Reading a minibinder's interface with YbeY through its substitutions

The surface this binder covers on endoribonuclease YbeY, from Candidatus Falkowbacteria, takes in the face of a beta sheet, a helix carrying hydrophobic and basic side chains, and a polar stretch of loops and histidines. The binder is a 67-residue minibinder. All structures and binding effects here come from computation, with no measurement behind them.

Target sequence: MIEINNKTRSSINLSLVRRLTTKFLIKYRLHHQDISLVFVGDTVMRRLNKKWRNKDRVTDVLSFRDHDSAIRQPHYLGEIIIDYQQLKRQAKTGQGNLSRELIYILVHGLLHLVGYDDKTERQAKRMHSLGTKFINQLKI

Starting binder: MFSLLYRFVVKVLKAKIKKASGKEKKKLKKEKKKIVKEMKEAGGFKESVLLIAADNPILWPMLKKEE

Predicted structure:
């Protein structure tokens, strides 16, 4: 099940989010897993980032996955938290549109949930390449 | 209503309690009761569950924080 919540006052294309997430999960053979996505503003994201990363600032996305579950066969893939206000700012700065920024950030969060990381330059390049390839294959 | 994340947290806490014994089991039951009460009082919403989980180290290993 894909659970999507918009906690912002913004109108968000949630059907695009659902379709993109569904196609991603099918590609990774995880479409029977439960996943949750939440769109938040700066206030909630800053609080989460401070509590979880000890950084008193916003970020564009946080992903939370079951890393070391006491459950043998978890059916919960994880949670993706997106700061929609930060996405709007990034879209303006990057000369892209908001839809493109949303797609890139969502795919980035999904790659984290399936176990990819970007802590090193090599890991970041690989993760970016996988994301770009997936987006190009969508032909949307 | 209670989110997927809330229900998952409850399942993990129950599983940890089942595996524990003696003094550790009693401690975990007390912690679960406190955590579940706080999450229910916050309405079980996803953002509230994550904020409460951040203050409860027992839940940290089950959630990997990514940026």
């Amino acid at each position: 099940m894909i659970e999507i919540n918009n906690k912002t006052r913004s109108s968000i294309n949630l059907s695009l989010v659902r379709r993109l997430t569904t196609k991603f999960l099918i590609k990774y053979r995880l479409h029977h897993q439960d996943i949750s996505l939440v769109f938040v503003g700066d206030t909630v994201m800053r609080r989460l980032n401070k509590k979880w990363r000890n950084k008193d600032r916003v970020t564009d996305v946080l992903s939370f996955r079951d890393h070391d579950s006491a459950i043998r066969q978890p059916h919960y893939l994880g949670e993706i938290i997106i700061d929609y206000q930060q996405l709007k700012r990034q879209a303006k700065t990057g000369q892209g549109n908001l839809s493109r920024e949303l797609i890139y950030i969502l795919v980035h969060g999904l790659l984290h949930l399936v176990g990819y990381d970007d802590k090193t330059e090599r890991q970041a390049k690989r993760m970016h390449s996988l994301g770009t390839k997936f987006i190009n294959q969508l032909k949307i | 209503m209670f989110s997927l994340l809330y229900r998952f947290v409850v399942k993990v806490l129950k599983a940890k309690i089942k595996k524990a014994s003696g003094k550790e089991k009693k401690k975990l039951k007390k912690e679960k009761k406190k955590i579940v009460k706080e999450m229910k009082e916050a309405g079980g919403f996803k953002e509230s569950v994550l904020l409460i989980a951040a203050d409860n180290p027992i839940l940290w290993p089950m959630l990997k924080k990514e940026e």

In the starting model, the binder's first helix lies against target E3, I71 and Y76. Its third helix meets target L48, K51 and W52, and its C-terminal strand reaches toward target R53, F64 and D117. Each variant is made from the best design so far, which I call the baseline, and compared with it.

E66Y/E67S in the binder is expected to lower affinity for the target. Binder E66 sits near the like charge of target D117, while binder E67 forms a salt bridge with target R53 and a backbone hydrogen bond with H108. Losing the bridge may outweigh any relief from repulsion, but the variant has no reliable pose in which to check that. The starting design stays.

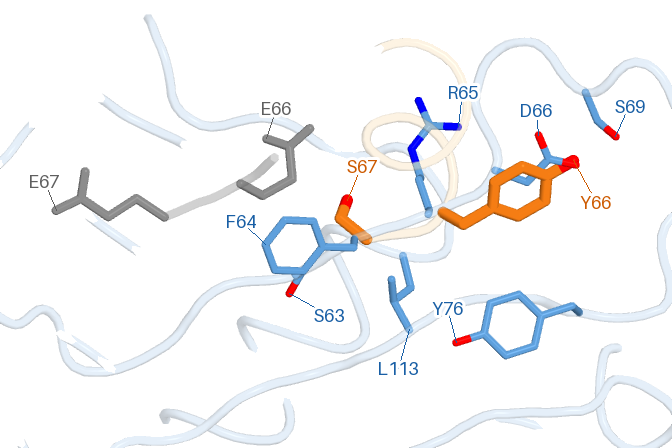
E66Y/E67S laid onto the earlier pose, with old side chains gray, new ones orange and target residues, including S63, F64 and R65, blue. These views use one predicted model apiece and draw its polar contacts as dashes; some don't hold up in repeat predictions, and the text doesn't count them.

When L51Y/K64H is modeled, the complex is destabilized. In the baseline, binder L51 rests on target R47 and L48, and binder K64 lies against target H67 while pairing with D117. Tyrosine needs more room, and histidine is shorter than lysine and mostly uncharged, so either could be responsible. The variant's placement is uncertain, and neither substitution is kept.

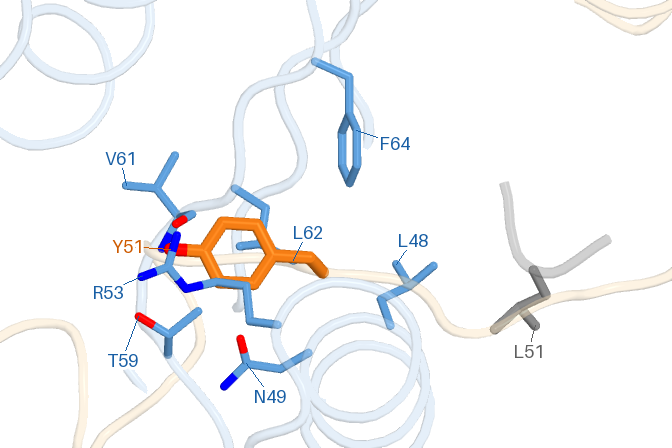
L51Y laid onto the earlier pose, with target L48, R53, L62 and F64.

The K46A variant is predicted to associate far more readily than the baseline. Binder K46, in the third helix, forms a salt bridge with target E3, hydrogen bonds to S36 and leans on V38. Alanine only grazes target S36, V38 and E79, so the contacts alone do not explain the gain. My inference is that fitting a long, charged side chain against this sheet costs more than its polar bonds repay. K46A is carried forward.

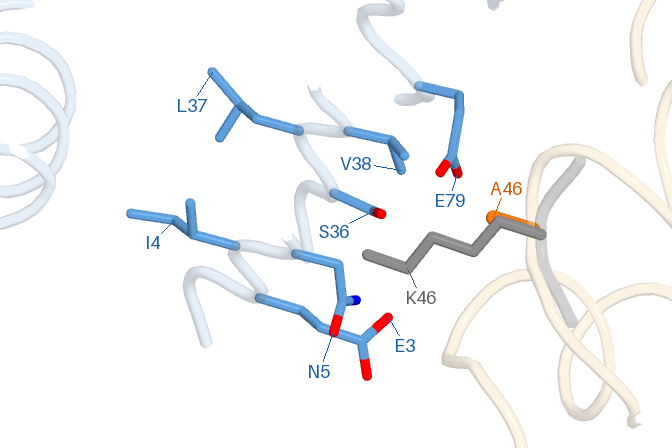
K46A beside target E3, S36, V38 and E79.

With A54N/L63I, the binder is predicted to grip the target far worse. Binder A54 nestles against target K51 and W52, while binder L63 brushes target W52, F64 and R65. A polar amide may suit the first site poorly, or beta branching may disturb the strand at the second. No dependable pose emerges, and the two effects cannot be separated. Both are dropped.

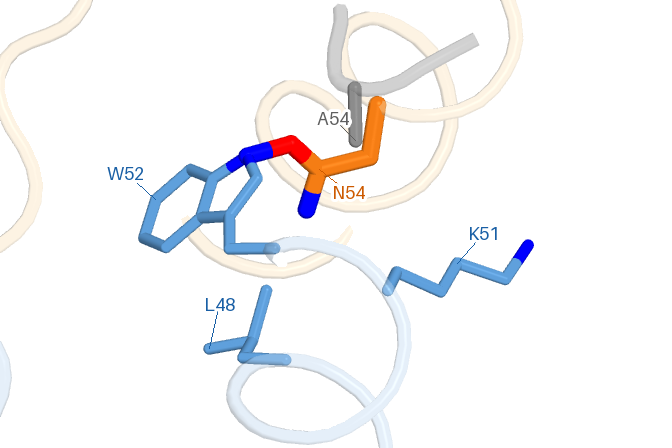
A54N beside target L48, K51 and W52.

Swap in K65L and the design ends up a stronger binder in the prediction. Binder K65, on the C-terminal strand, only skims target S63, H67 and H112. Leucine instead settles among target W52, R53, L62 and F64, a largely hydrophobic cluster that plausibly rewards a nonpolar side chain. The neighboring binder E66 also gains a main-chain hydrogen bond with target S63 and contact with H112, suggesting a better seated strand. K65L joins the baseline.

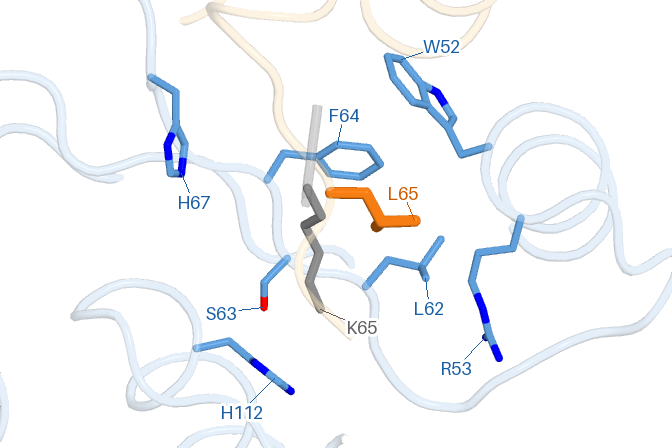
K65L with target W52, R53, L62 and F64.

E67S alone is expected to leave affinity intact. At the binder's terminus, serine still touches target R53 but gives up glutamate's salt bridge to it and the backbone hydrogen bond to target H112. Those bonds seem to add little here, perhaps because water competes well for a chain end. The baseline keeps E67.

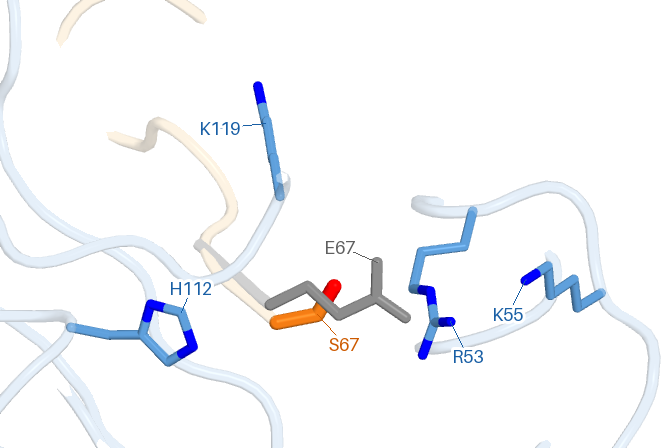
E67S near target R53, K55 and H112.

Modeling E66Y alone leaves the complex about as stable as before. Binder E66 has a salt bridge with target R65 and a hydrogen bond to H67, but sits close to acidic D117. Tyrosine loses both bonds, lies against target R65, H112 and D117, and preserves the main-chain bond with S63. This looks like an even trade of polar bonds for packing and less repulsion. The baseline is unchanged.

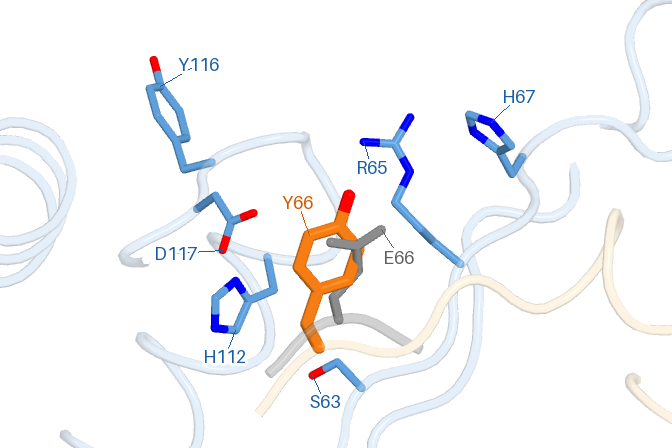
E66Y among target S63, R65, H112 and D117.

The F8R variant is computed to associate about as readily as the baseline. Binder F8, in the first helix, rests on target D66, P74 and Y76. Arginine forms a salt bridge with target D66, hydrogen bonds to S69 and lies along I71 and Y76. This mixed patch apparently accepts polar bonding in place of an aromatic ring. The substitution is not retained.

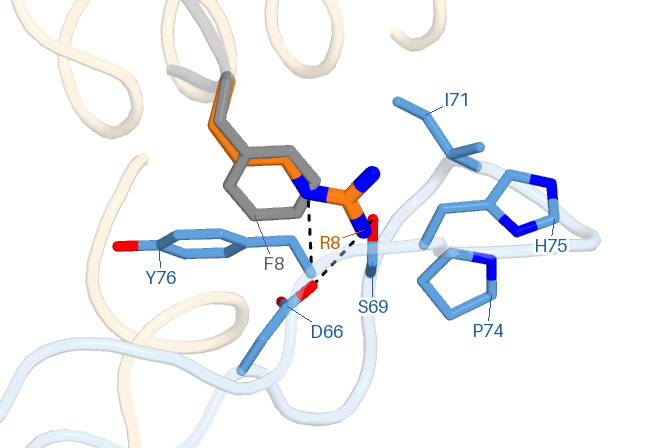
F8R with target D66, S69, I71 and Y76.

With F8H/E66Y, the modeled binder grips the target better. Binder H8 keeps a ring against target D66 and Y76 and adds a hydrogen bond to D66, which phenylalanine cannot make. Binder Y66 again replaces the acid near target D117 and lies on R65 and H112. Main-chain bonding to target H67 also shifts from binder P61 to M62. Since E66Y alone is neutral on this baseline, histidine probably contributes, either by itself or together with the tyrosine. Both are carried forward.

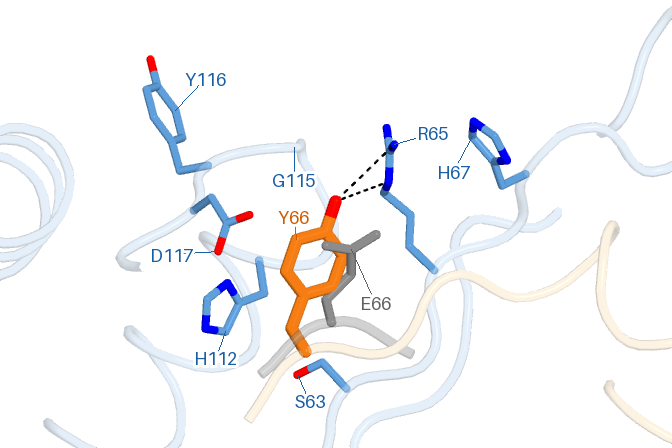
E66Y in the F8H/E66Y variant, with target S63, R65, H112 and D117.

Swap in L4I and predicted binding is much like the baseline's. Binder L4 touches target E3 and D34, with a backbone hydrogen bond to E3. Isoleucine keeps these and also reaches target M1 and Y76, while binder H8 loses its packing against target D66. The wider contact brings no net benefit, so L4 stays.

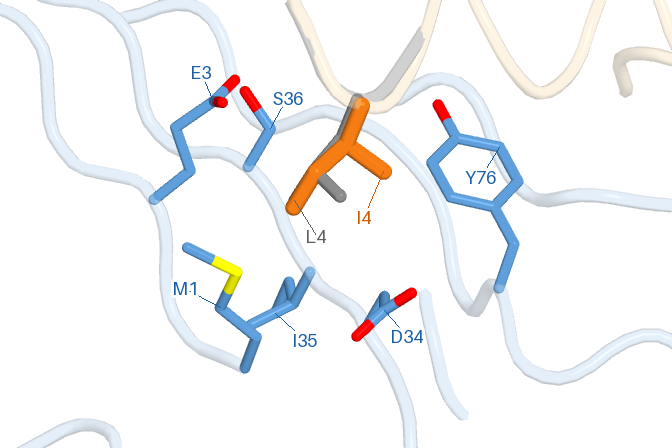
L4I beside target M1, E3, D34 and Y76.

A54K/E67Q is expected to leave affinity about where it is. Binder K54 lies against target K51 and W52 as alanine does, presumably using its hydrocarbon stem. Binder Q67 replaces the salt bridge to target R53 with a hydrogen bond and lets go of T59 and L62, but retains the backbone bonds to H108 and H112. A new salt bridge from binder K16 to target D68 may offset the losses. Neither substitution is kept.

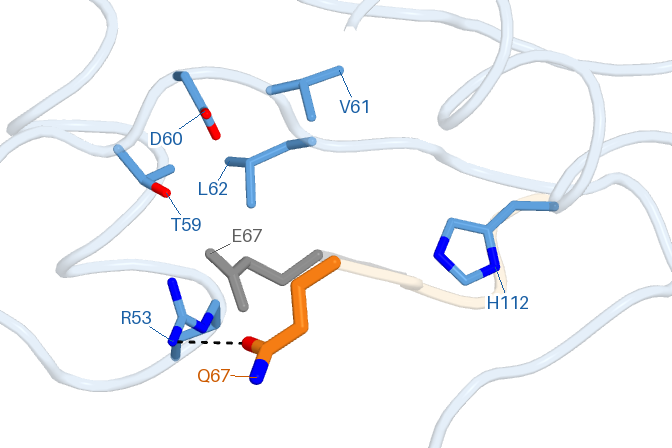
E67Q near target R53, T59, L62 and H112.

When F45Y is modeled, the stability of the complex is essentially unaffected. Binder F45 sits in a loop against target K7, and tyrosine does the same. The added hydroxyl finds no bonding partner on the target, which probably explains the tie. F45 remains.

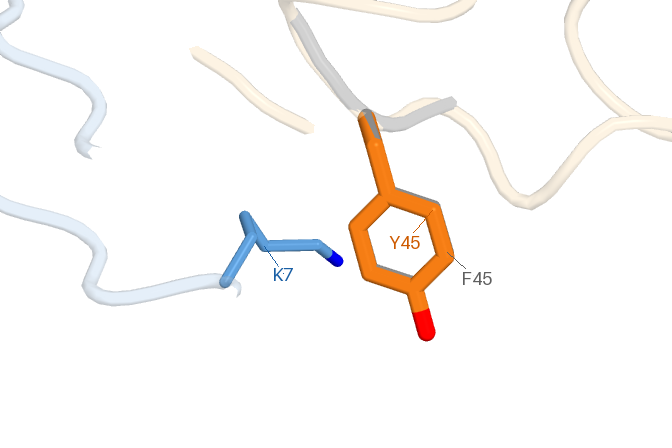
F45Y next to target K7.

The L4M variant is predicted to bind as readily as the baseline. Flexible methionine keeps leucine's contacts with target E3 and D34 and extends to M1, I35 and Y76. Elsewhere, binder K16 pairs with target D68, but binder M62 loses its main-chain bond with target H67. As with isoleucine, touching more of this surface does not improve predicted affinity, and leucine stays.

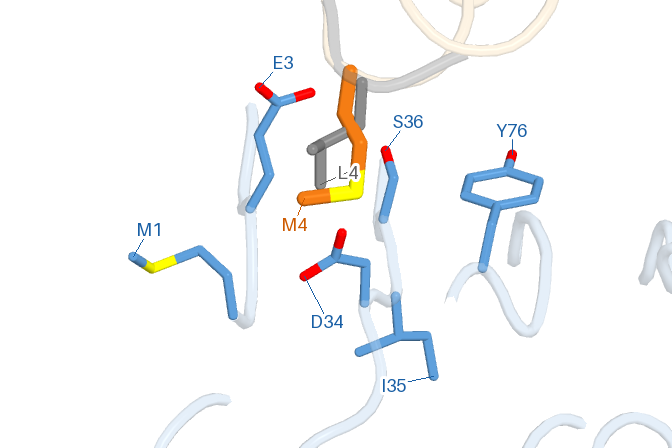
L4M with target M1, E3, D34, I35 and Y76.

With K19W, the computed grip is about the same. Binder K19, in the first helix, only brushes target A70, and tryptophan makes no consistent contact with the target. The position seems too peripheral for a large ring to find anything to cover. The baseline keeps lysine.

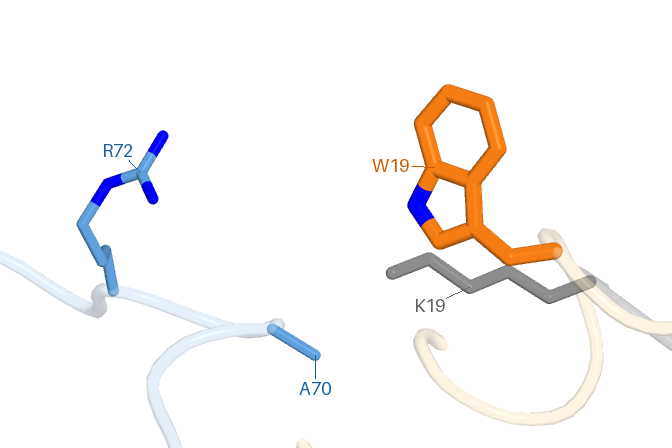
K19W shown with target A70 and R72.

Swap in A54W/M62Y and the result is a weaker predicted binder. Binder W54 keeps alanine's contacts with target K51 and W52 and adds a hydrogen bond to the K51 backbone. Binder Y62 lies on target D66, D68 and I71, giving up methionine's contact with S69 and main-chain bond with H67. Binder A15 and A53 also lose touch with target A70 and W52, respectively. The added bulk may push neighboring surfaces apart, though neither substitution can be blamed separately. Both are dropped.

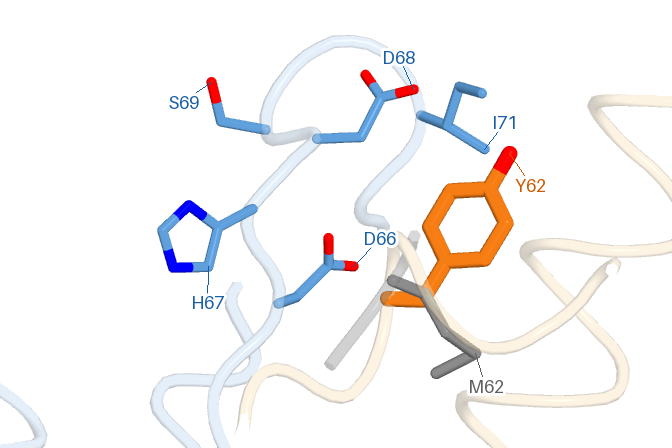
M62Y beside target D66, H67, D68, S69 and I71.

F45S is expected to leave affinity intact. Serine barely reaches target K7, where phenylalanine rests against it, and binder E67 loses contact with target L62. Together with F45Y, this suggests that the ring in this binder loop contributes little. The baseline stands.

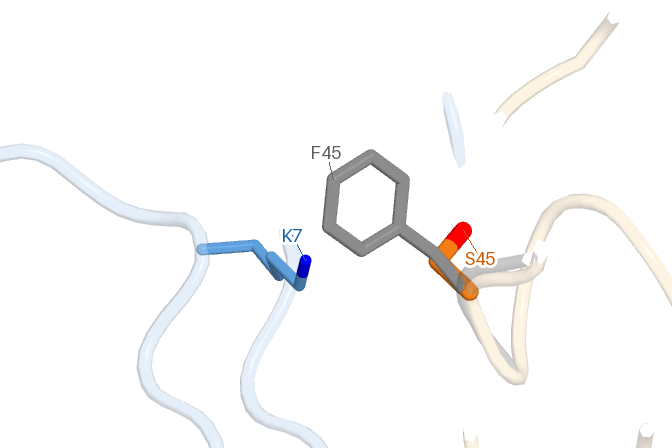
F45S next to target K7.

The best design overall is K46A/K65L/F8H/E66Y, which has a confidently modeled interface and is predicted to bind far better than the start.

Its sequence: MFSLLYRHVVKVLKAKIKKASGKEKKKLKKEKKKIVKEMKEAGGFAESVLLIAADNPILWPMLKLYE

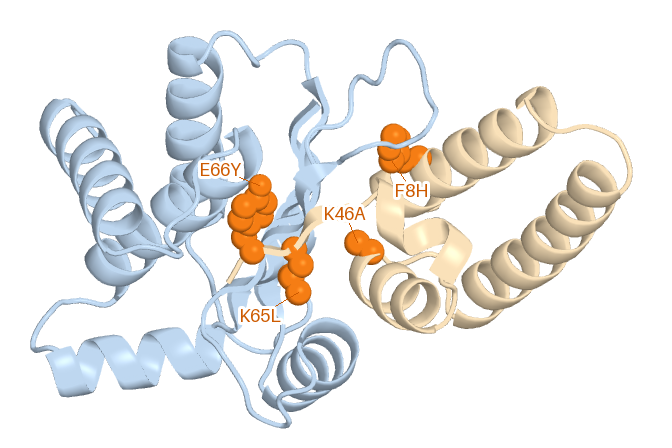
The whole final complex, with the target pale blue, the binder pale orange and the substituted side chains H8, A46, L65 and Y66 as orange spheres.

For this target, the predictions favor a small side chain at binder position 46, facing the sheet, and a hydrophobic one such as leucine at 65, against target W52, L62 and F64. These are the clearest lessons because each comes from a single substitution. They also favor histidine at binder position 8, bonding to target D66, in combination with tyrosine at binder position 66, on a strand that pairs with the target's backbone. Binder L50, L51, A53, A54, W60 and L63 supply the surrounding nonpolar contact, although none is varied alone.

Binder positions 4, 19 and 45 tolerate the replacements tried, and 67 can lose its charge in the later baselines. The predictions argue against lysine at 46 or 65 and against the pairs L51Y/K64H, A54N/L63I and A54W/M62Y, though size alone at 54 is an unlikely culprit, since lysine is tolerated there alongside E67Q. They also disfavor E66Y/E67S in the starting design, even though each is neutral alone once A46 and L65 are present, so a substitution is best judged in the sequence that will carry it.